The binder covers a largely basic surface of the large ribosomal subunit protein bL17, made up of a helix near the N terminus, a neighboring strand and the loops and helical segments around them. Arginines and lysines lie among exposed nonpolar side chains here, and the 93-residue minibinder meets them chiefly with its first two helices and adjoining loops.

Target sequence: MRHRLRGRHLGRTSSHRHALMRNLTRALILTLDQEVAGAAKASGRIRTTLEKAKEVRPYVEKMVTTAVKAKRCSDEANKIACSHARGSDEYKTWRATEAGQIWLKAQANYIHRRRQLFDWLRSKQAVSLLIEKIAPRFEDRPGGYTRVVRIAKRRLADAARLAYLEFVEEPTRLAVESKS

Starting binder sequence: MEVKINLDGFYKEDGYIEIKIGDDNIYRIPLPKKDEVEFLENGDDDDIDDILFDMISNALRGGEDPDEDISDEDIKEIVKEVAKKIKEVLKKQ

All structures are modelled, and calculation rather than experiment decides whether a substitution strengthens, weakens or maintains binding. Each step alters the current lead, initially the starting binder, and is compared with it.

## Step 1: positions 58, 65 and 66

Asn58 to Lys, Asp65 to Ser and Pro66 to Lys give a large predicted loss. In the lead, Asn58 of helix 2 rests against target Ile46 and hydrogen-bonds to the backbone of target Arg47. In the following loop, Asp65 forms a salt bridge with that arginine and Pro66 lies against it. The variant cannot be placed reliably, plausibly because lysines now face a positive charge.

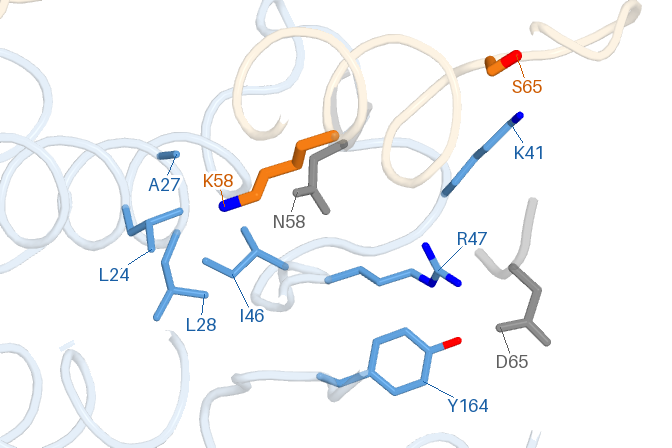
Asn58 to Lys and Asp65 to Ser are overlaid on the lead's pose, with old side chains gray, new ones orange and target residues, including Ile46 and Arg47, blue. Throughout, dashed lines are the polar contacts of just the one model drawn; the text follows the consensus of the predictions, so the two can differ.

## Step 2: positions 58, 62 and 65

Asn58 to Val, Gly62 to Asn and Asp65 to Ile are strongly disfavored by the calculation. No dependable pose emerges. The nonpolar replacements cannot reproduce the polar bonds to target Arg47, and asparagine may restrict the loop where Gly62 grazes target Lys41.

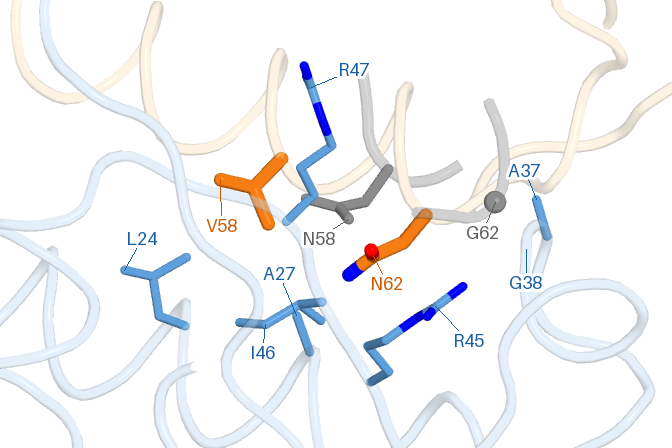
Asn58 to Val and Gly62 to Asn are overlaid on the lead's pose near target Gly38, Ile46 and Arg47.

## Step 3: positions 32, 50 and 58

Pro32 to Asp, Asp50 to Glu and Asn58 to Tyr come out far behind in the prediction. The lead's loop residue Pro32 touches target Asn23, while Asp50 in helix 2 pairs with target Arg12 and Lys52. Glutamate keeps that charge, but tyrosine may be too bulky beside the target strand. The variant's uncertain placement leaves the cause open.

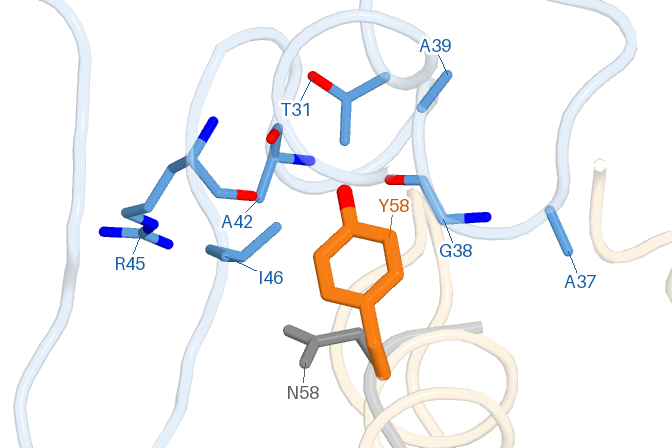
Asn58 to Tyr is overlaid on the lead's pose near target Thr31, Arg45 and Ile46.

## Step 4: positions 50, 65 and 76

Asp50 to Gln, Asp65 to Trp and Lys76 to Gln are predicted to be harmful. Binder Lys76, in helix 3, has no stable target contact, so removal of the aspartate salt bridges is the likelier explanation. The new contacts are unresolved.

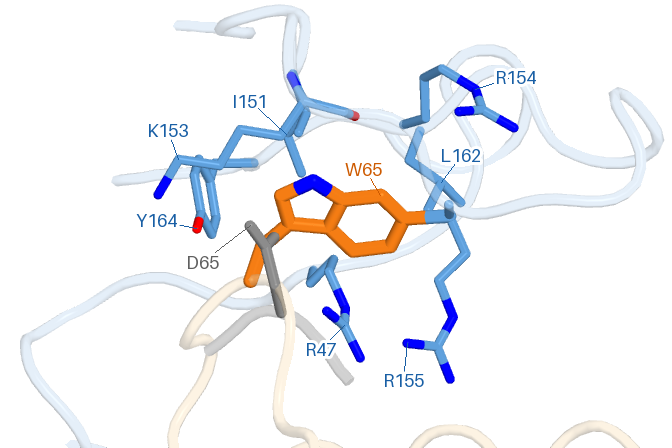
Asp65 to Trp is shown with target Arg47, Ile151 and Tyr164.

## Step 5: positions 14, 39 and 50

With Asp14 to Ser, Phe39 to Leu and Asp50 to Phe, the modelled interface deteriorates sharply. In the lead, loop residue Asp14 hydrogen-bonds to target Ser123, and Phe39 of helix 1 meets target Ser15. Phenylalanine at 50 probably suits its basic surroundings poorly, although no trustworthy pose confirms this.

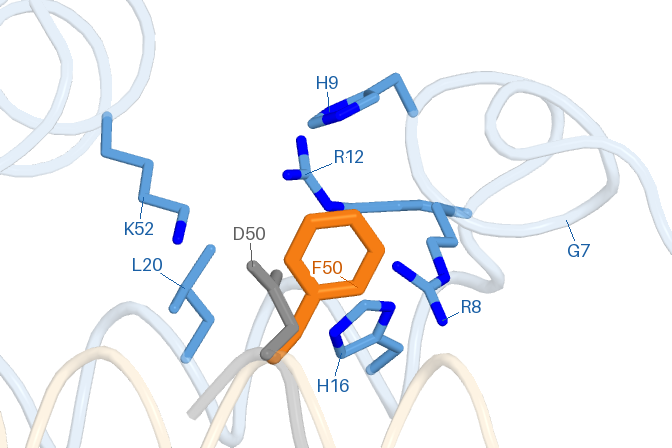
Asp50 to Phe is overlaid on the lead's pose near target Arg12, His16 and Lys52.

## Step 6: positions 46, 50 and 54

Asp46 to Gly, Asp50 to Leu and Asp54 to Gly produce a predicted loss. All lie in helix 2, where Asp46 makes no lasting contact but Asp54 touches target Leu24, hydrogen-bonds to target Thr48 and pairs with target Lys52. The pose becomes uncertain, perhaps because that lysine loses its acidic partners and glycines loosen the helix.

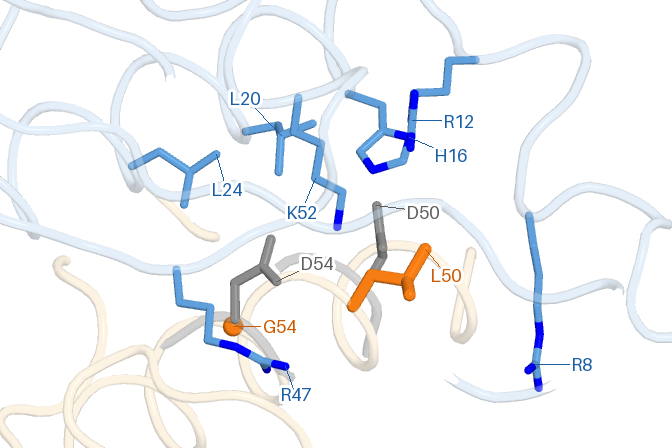
Asp50 to Leu and Asp54 to Gly are overlaid on the lead's pose near target Arg12, Leu24 and Lys52.

## Step 7: positions 26, 44 and 58

The calculation strongly disfavors Ile26 to Pro, Asp44 to Phe and Asn58 to Glu. Of these, only Asn58 steadily engages the target, and the variant has no settled pose. Glutamate cannot donate a side-chain hydrogen bond to the target backbone, while proline may disrupt the binder's third strand.

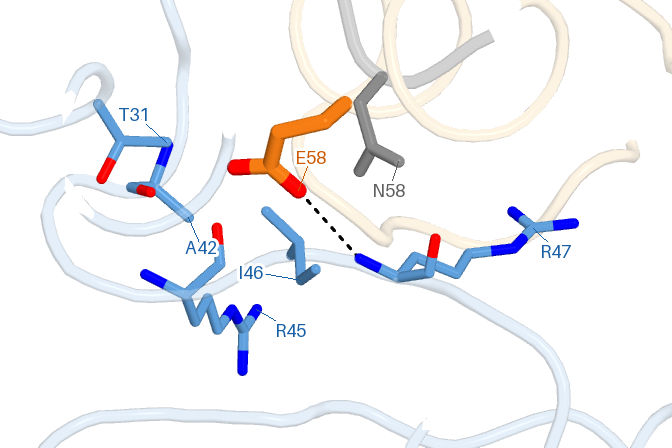
Asn58 to Glu is shown with target Arg45, Ile46 and Arg47.

## Step 8: positions 58, 60 and 62

A large predicted loss follows Asn58 to Trp, Leu60 to Gln and Gly62 to Thr. Binder Leu60 and Gly62 only brush the target loop around Lys41. The new contacts cannot be assigned, but every replacement of Asn58 has accompanied a large loss, suggesting that its small amide suits the target strand.

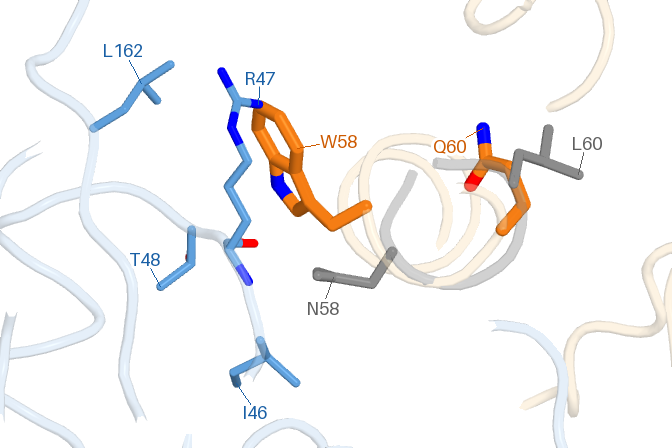
Asn58 to Trp and Leu60 to Gln are overlaid on the lead's pose near target Ile46, Arg47 and Thr48.

## Step 9: positions 30, 31 and 32

Pro30 to Tyr, Leu31 to Tyr and Pro32 to Asp fall far behind in the prediction. The lead's Pro30, in strand 3, lies against target Leu30 and Val36, while Leu31 skims target Asn23 and Arg26. Removing both prolines and adding aromatic bulk may reshape this segment, though the model cannot position the variant.

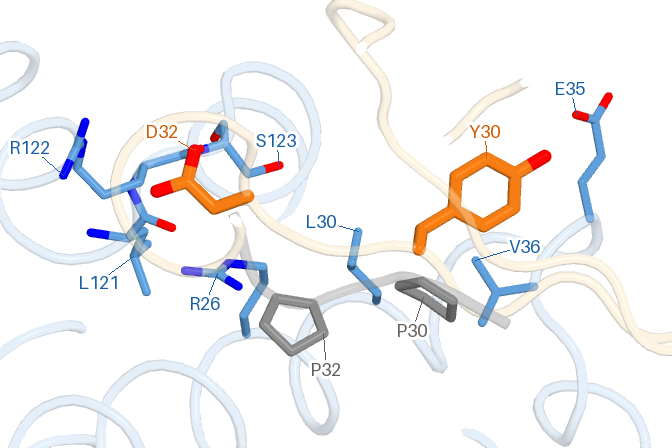
Pro30 to Tyr and Pro32 to Asp are overlaid on the lead's pose near target Arg26, Leu30 and Arg122.

## Step 10: positions 14, 54 and 65

Asp14 to Leu, Asp54 to Gln and Asp65 to Glu are predicted to be very harmful. Leucine cannot keep the hydrogen bond to target Ser123, glutamine lacks the charge for target Lys52, and glutamate changes the reach toward target Arg47. Without a reliable pose, any of these could be responsible.

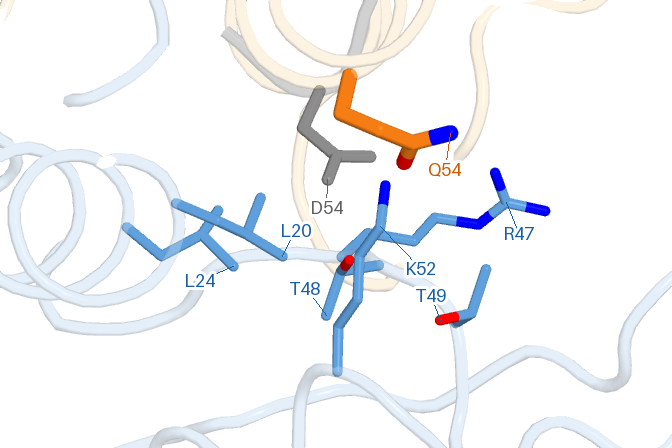
Asp54 to Gln is overlaid on the lead's pose near target Leu24, Thr48 and Lys52.

## Step 11: positions 32, 55 and 65

After Pro32 to Glu, Met55 to Ala and Asp65 to Ser, the modelled interface deteriorates greatly. Binder Pro32 and Met55, the latter in helix 2, both originally contact target Asn23. Reduced packing there and removal of the salt bridge to target Arg47 may explain the poorly defined complex. The starting binder remains the current lead.

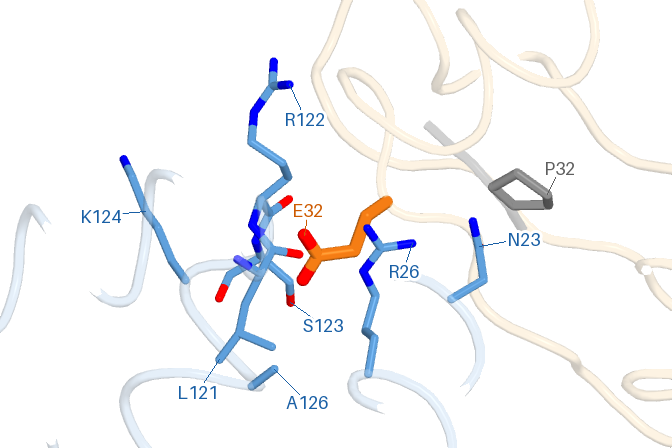
Pro32 to Glu is overlaid on the lead's pose near target Asn23, Arg26 and Arg122.

## Step 12: positions 13, 32 and 35

Glu13 to Asn, Pro32 to Ala and Asp35 to Tyr give a large predicted gain. In helix 1, Tyr35 trades the aspartate's salt bridge with target Arg122 for packing against target Phe118 and Arg122. Binder loop positions 13 and 32 release target Lys124 and Asn23, respectively.

The pose also shifts. The backbones of binder Pro30 and Gly62 gain hydrogen bonds to target Arg26 and Ser43, respectively, while binder Lys33 leaves target Arg122 and Asp50 loses target Arg12. An aromatic ring suits both a phenylalanine and the flat face of an arginine, making Tyr35 a plausible contributor, although its effect is not isolated. All three substitutions are carried forward.

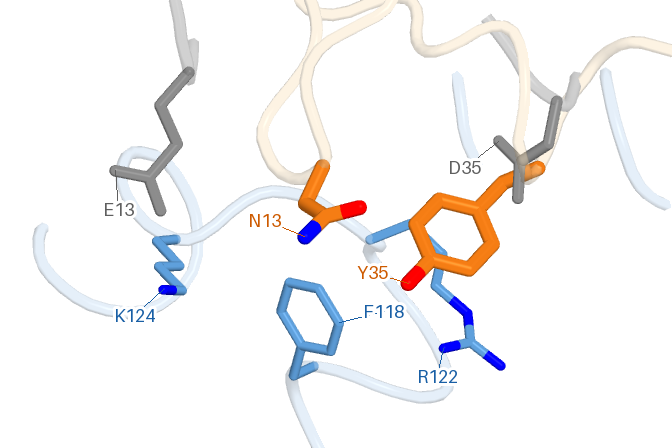
Asp35 to Tyr and Glu13 to Asn are shown with target Phe118, Arg122 and Lys124.

## Step 13: positions 13, 44 and 51

Asn13 to Glu, Asp44 to Asn and Ile51 to Leu are strongly disfavored by the calculation. Loop positions 13 and 44 have no stable contact before or after. Ile51 in helix 2 nestles among target His16, Ala19, Leu20 and Asn23, whereas leucine misses His16. Despite some new contacts elsewhere, binder Tyr35 loses target Phe118, Pro30 loses target Leu30, and Glu36 loses its salt bridge to target Arg22. Altered branching at 51 may therefore disturb the wider fit.

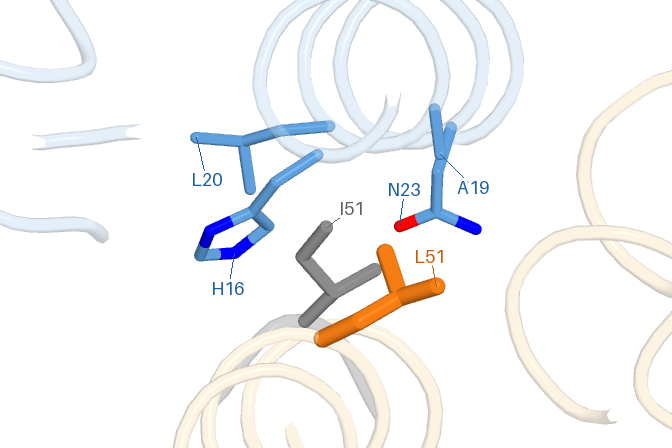
Ile51 to Leu is shown with target His16, Ala19, Leu20 and Asn23.

## Step 14: positions 35, 65 and 66

Tyr35 to Asp, Asp65 to Ser and Pro66 to Lys come out far behind in the prediction. The binder shifts, and Asp35 pairs with target Arg22 instead of covering target Phe118 and Arg122. Ser65 keeps neither the salt bridge to target Arg47 nor the hydrogen bond to target Tyr164, and Lys66 has no steady partner. The new ion pair apparently cannot offset these losses.

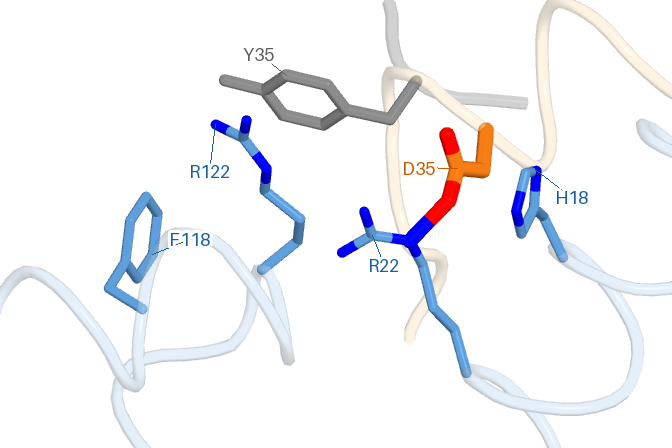
Tyr35 to Asp is shown with target Arg22, Phe118 and Arg122.

## Step 15: positions 13, 27 and 44

Asn13 to Glu, Tyr27 to Lys and Asp44 to Asn come out ahead in the prediction, and the variant becomes the current lead. Glu13 only grazes target Lys124, and neither position 27, in strand 3, nor position 44 holds a target contact before or after, so the contacts do not explain the gain. Because the substitutions at 13 and 44 also appear in step 13, Leu51 becomes the likeliest cause of that earlier loss.

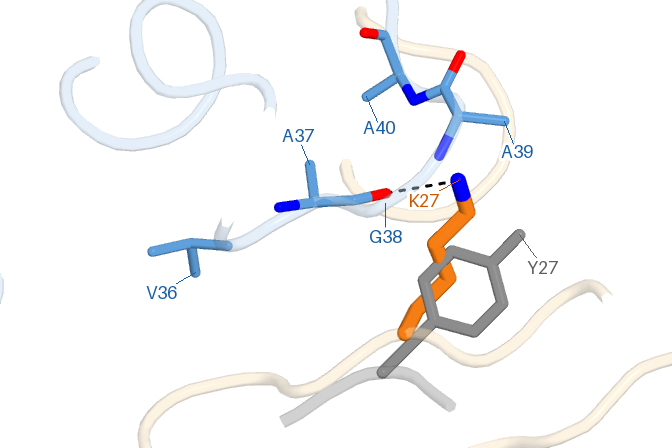
Tyr27 to Lys is shown with target Val36, Ala37 and Gly38.

## Step 16: positions 35, 50 and 65

Tyr35 to Thr, Asp50 to Gly and Asp65 to Asn bring a large predicted loss. They remove the ring lying on target Phe118 and the charges facing target Lys52 and Arg47. Weakening these separate sites together probably explains why no clear pose is found.

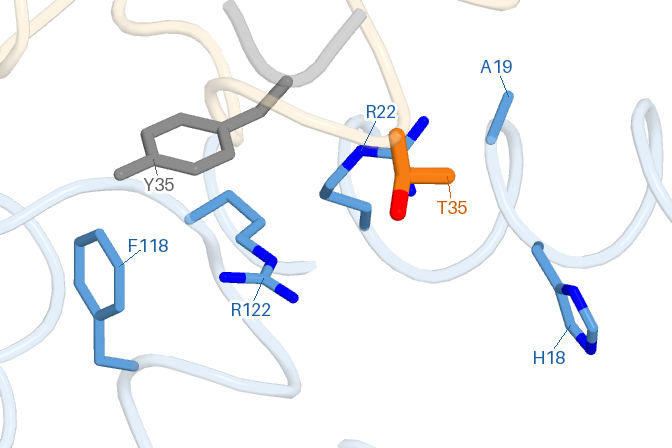
Tyr35 to Thr is overlaid on the lead's pose near target Arg22, Phe118 and Arg122.

## Step 17: positions 35, 54 and 63

With Tyr35 to Met, Asp54 to Thr and Gly63 to Arg, the modelled interface deteriorates severely. The lead's Gly63 backbone hydrogen-bonds to target Arg45, which could repel an incoming arginine. The ring at 35 and the charge at 54 also disappear, and the variant's placement is uncertain.

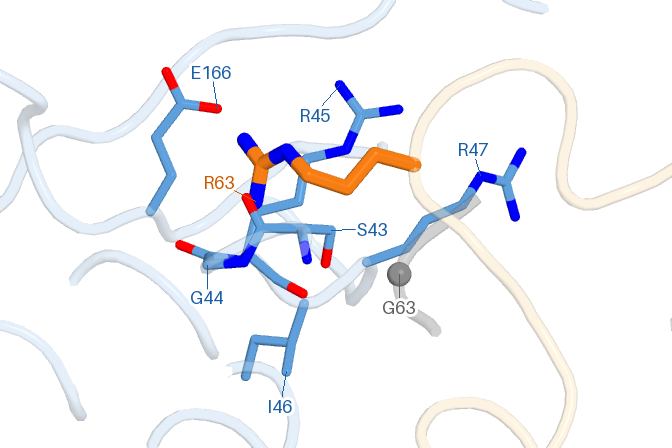
Gly63 to Arg is overlaid on the lead's pose near target Ser43, Arg45 and Arg47.

## Step 18: positions 31, 50 and 62

Leu31 to Trp, Asp50 to Gln and Gly62 to Asp are predicted to be very harmful. The complex is not modelled with confidence, but glutamine cannot preserve the salt bridge to target Lys52. Tryptophan may crowd target Asn23 and Arg26, and aspartate may distort the loop where Gly62 bonds to target Ser43.

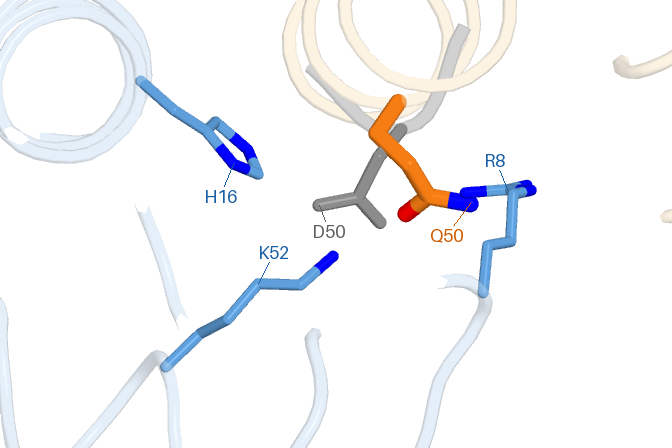
Asp50 to Gln is overlaid on the lead's pose near target Arg8, His16 and Lys52.

## The resulting design

The best design overall comes from step 15 and represents a large predicted gain over the start. It carries Tyr27 to Lys, Pro32 to Ala, Asp35 to Tyr and Asp44 to Asn, with Glu13 restored.

Final binder sequence: MEVKINLDGFYKEDGYIEIKIGDDNIKRIPLAKKYEVEFLENGNDDDIDDILFDMISNALRGGEDPDEDISDEDIKEIVKEVAKKIKEVLKKQ

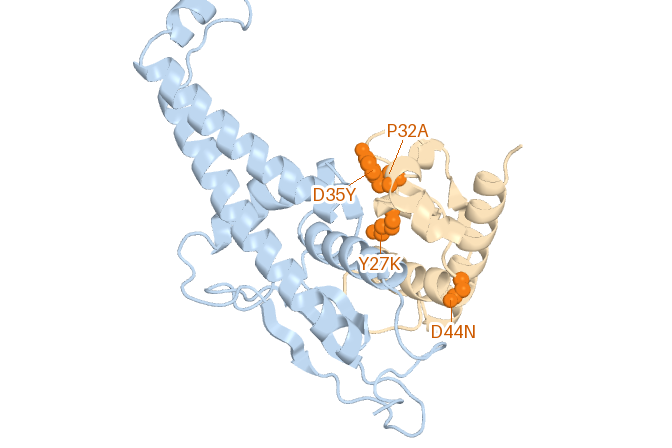
The whole final complex is shown with the target pale blue, the binder pale orange and the side chains that differ from the start as orange spheres.

The predictions favor a binder that combines well-placed acids with closely fitted packing, although every step changes several residues and single-position preferences remain inferences. The acids are Glu36 facing target Arg22 and Arg26, Asp50 and Asp54 facing target Lys52, Glu64 facing target Arg45, and Asp65 facing target Arg47 and Tyr164. The favored packing uses a β-branched isoleucine at 51 on the target's N-terminal helix, an aromatic ring at 35 against target Phe118 and Arg122, and prolines at 30 and 66. A small amide at 58 and glycines at 62 and 63 supply hydrogen bonds along the target strand and its preceding loop.

The calculations disfavor combinations that neutralize the aspartates at 50, 54 or 65, replace Asn58, Ile51 or Tyr35, put an acid at 32, enlarge the glycines at 62 and 63, or bring further positive charge toward target Arg45 and Arg47.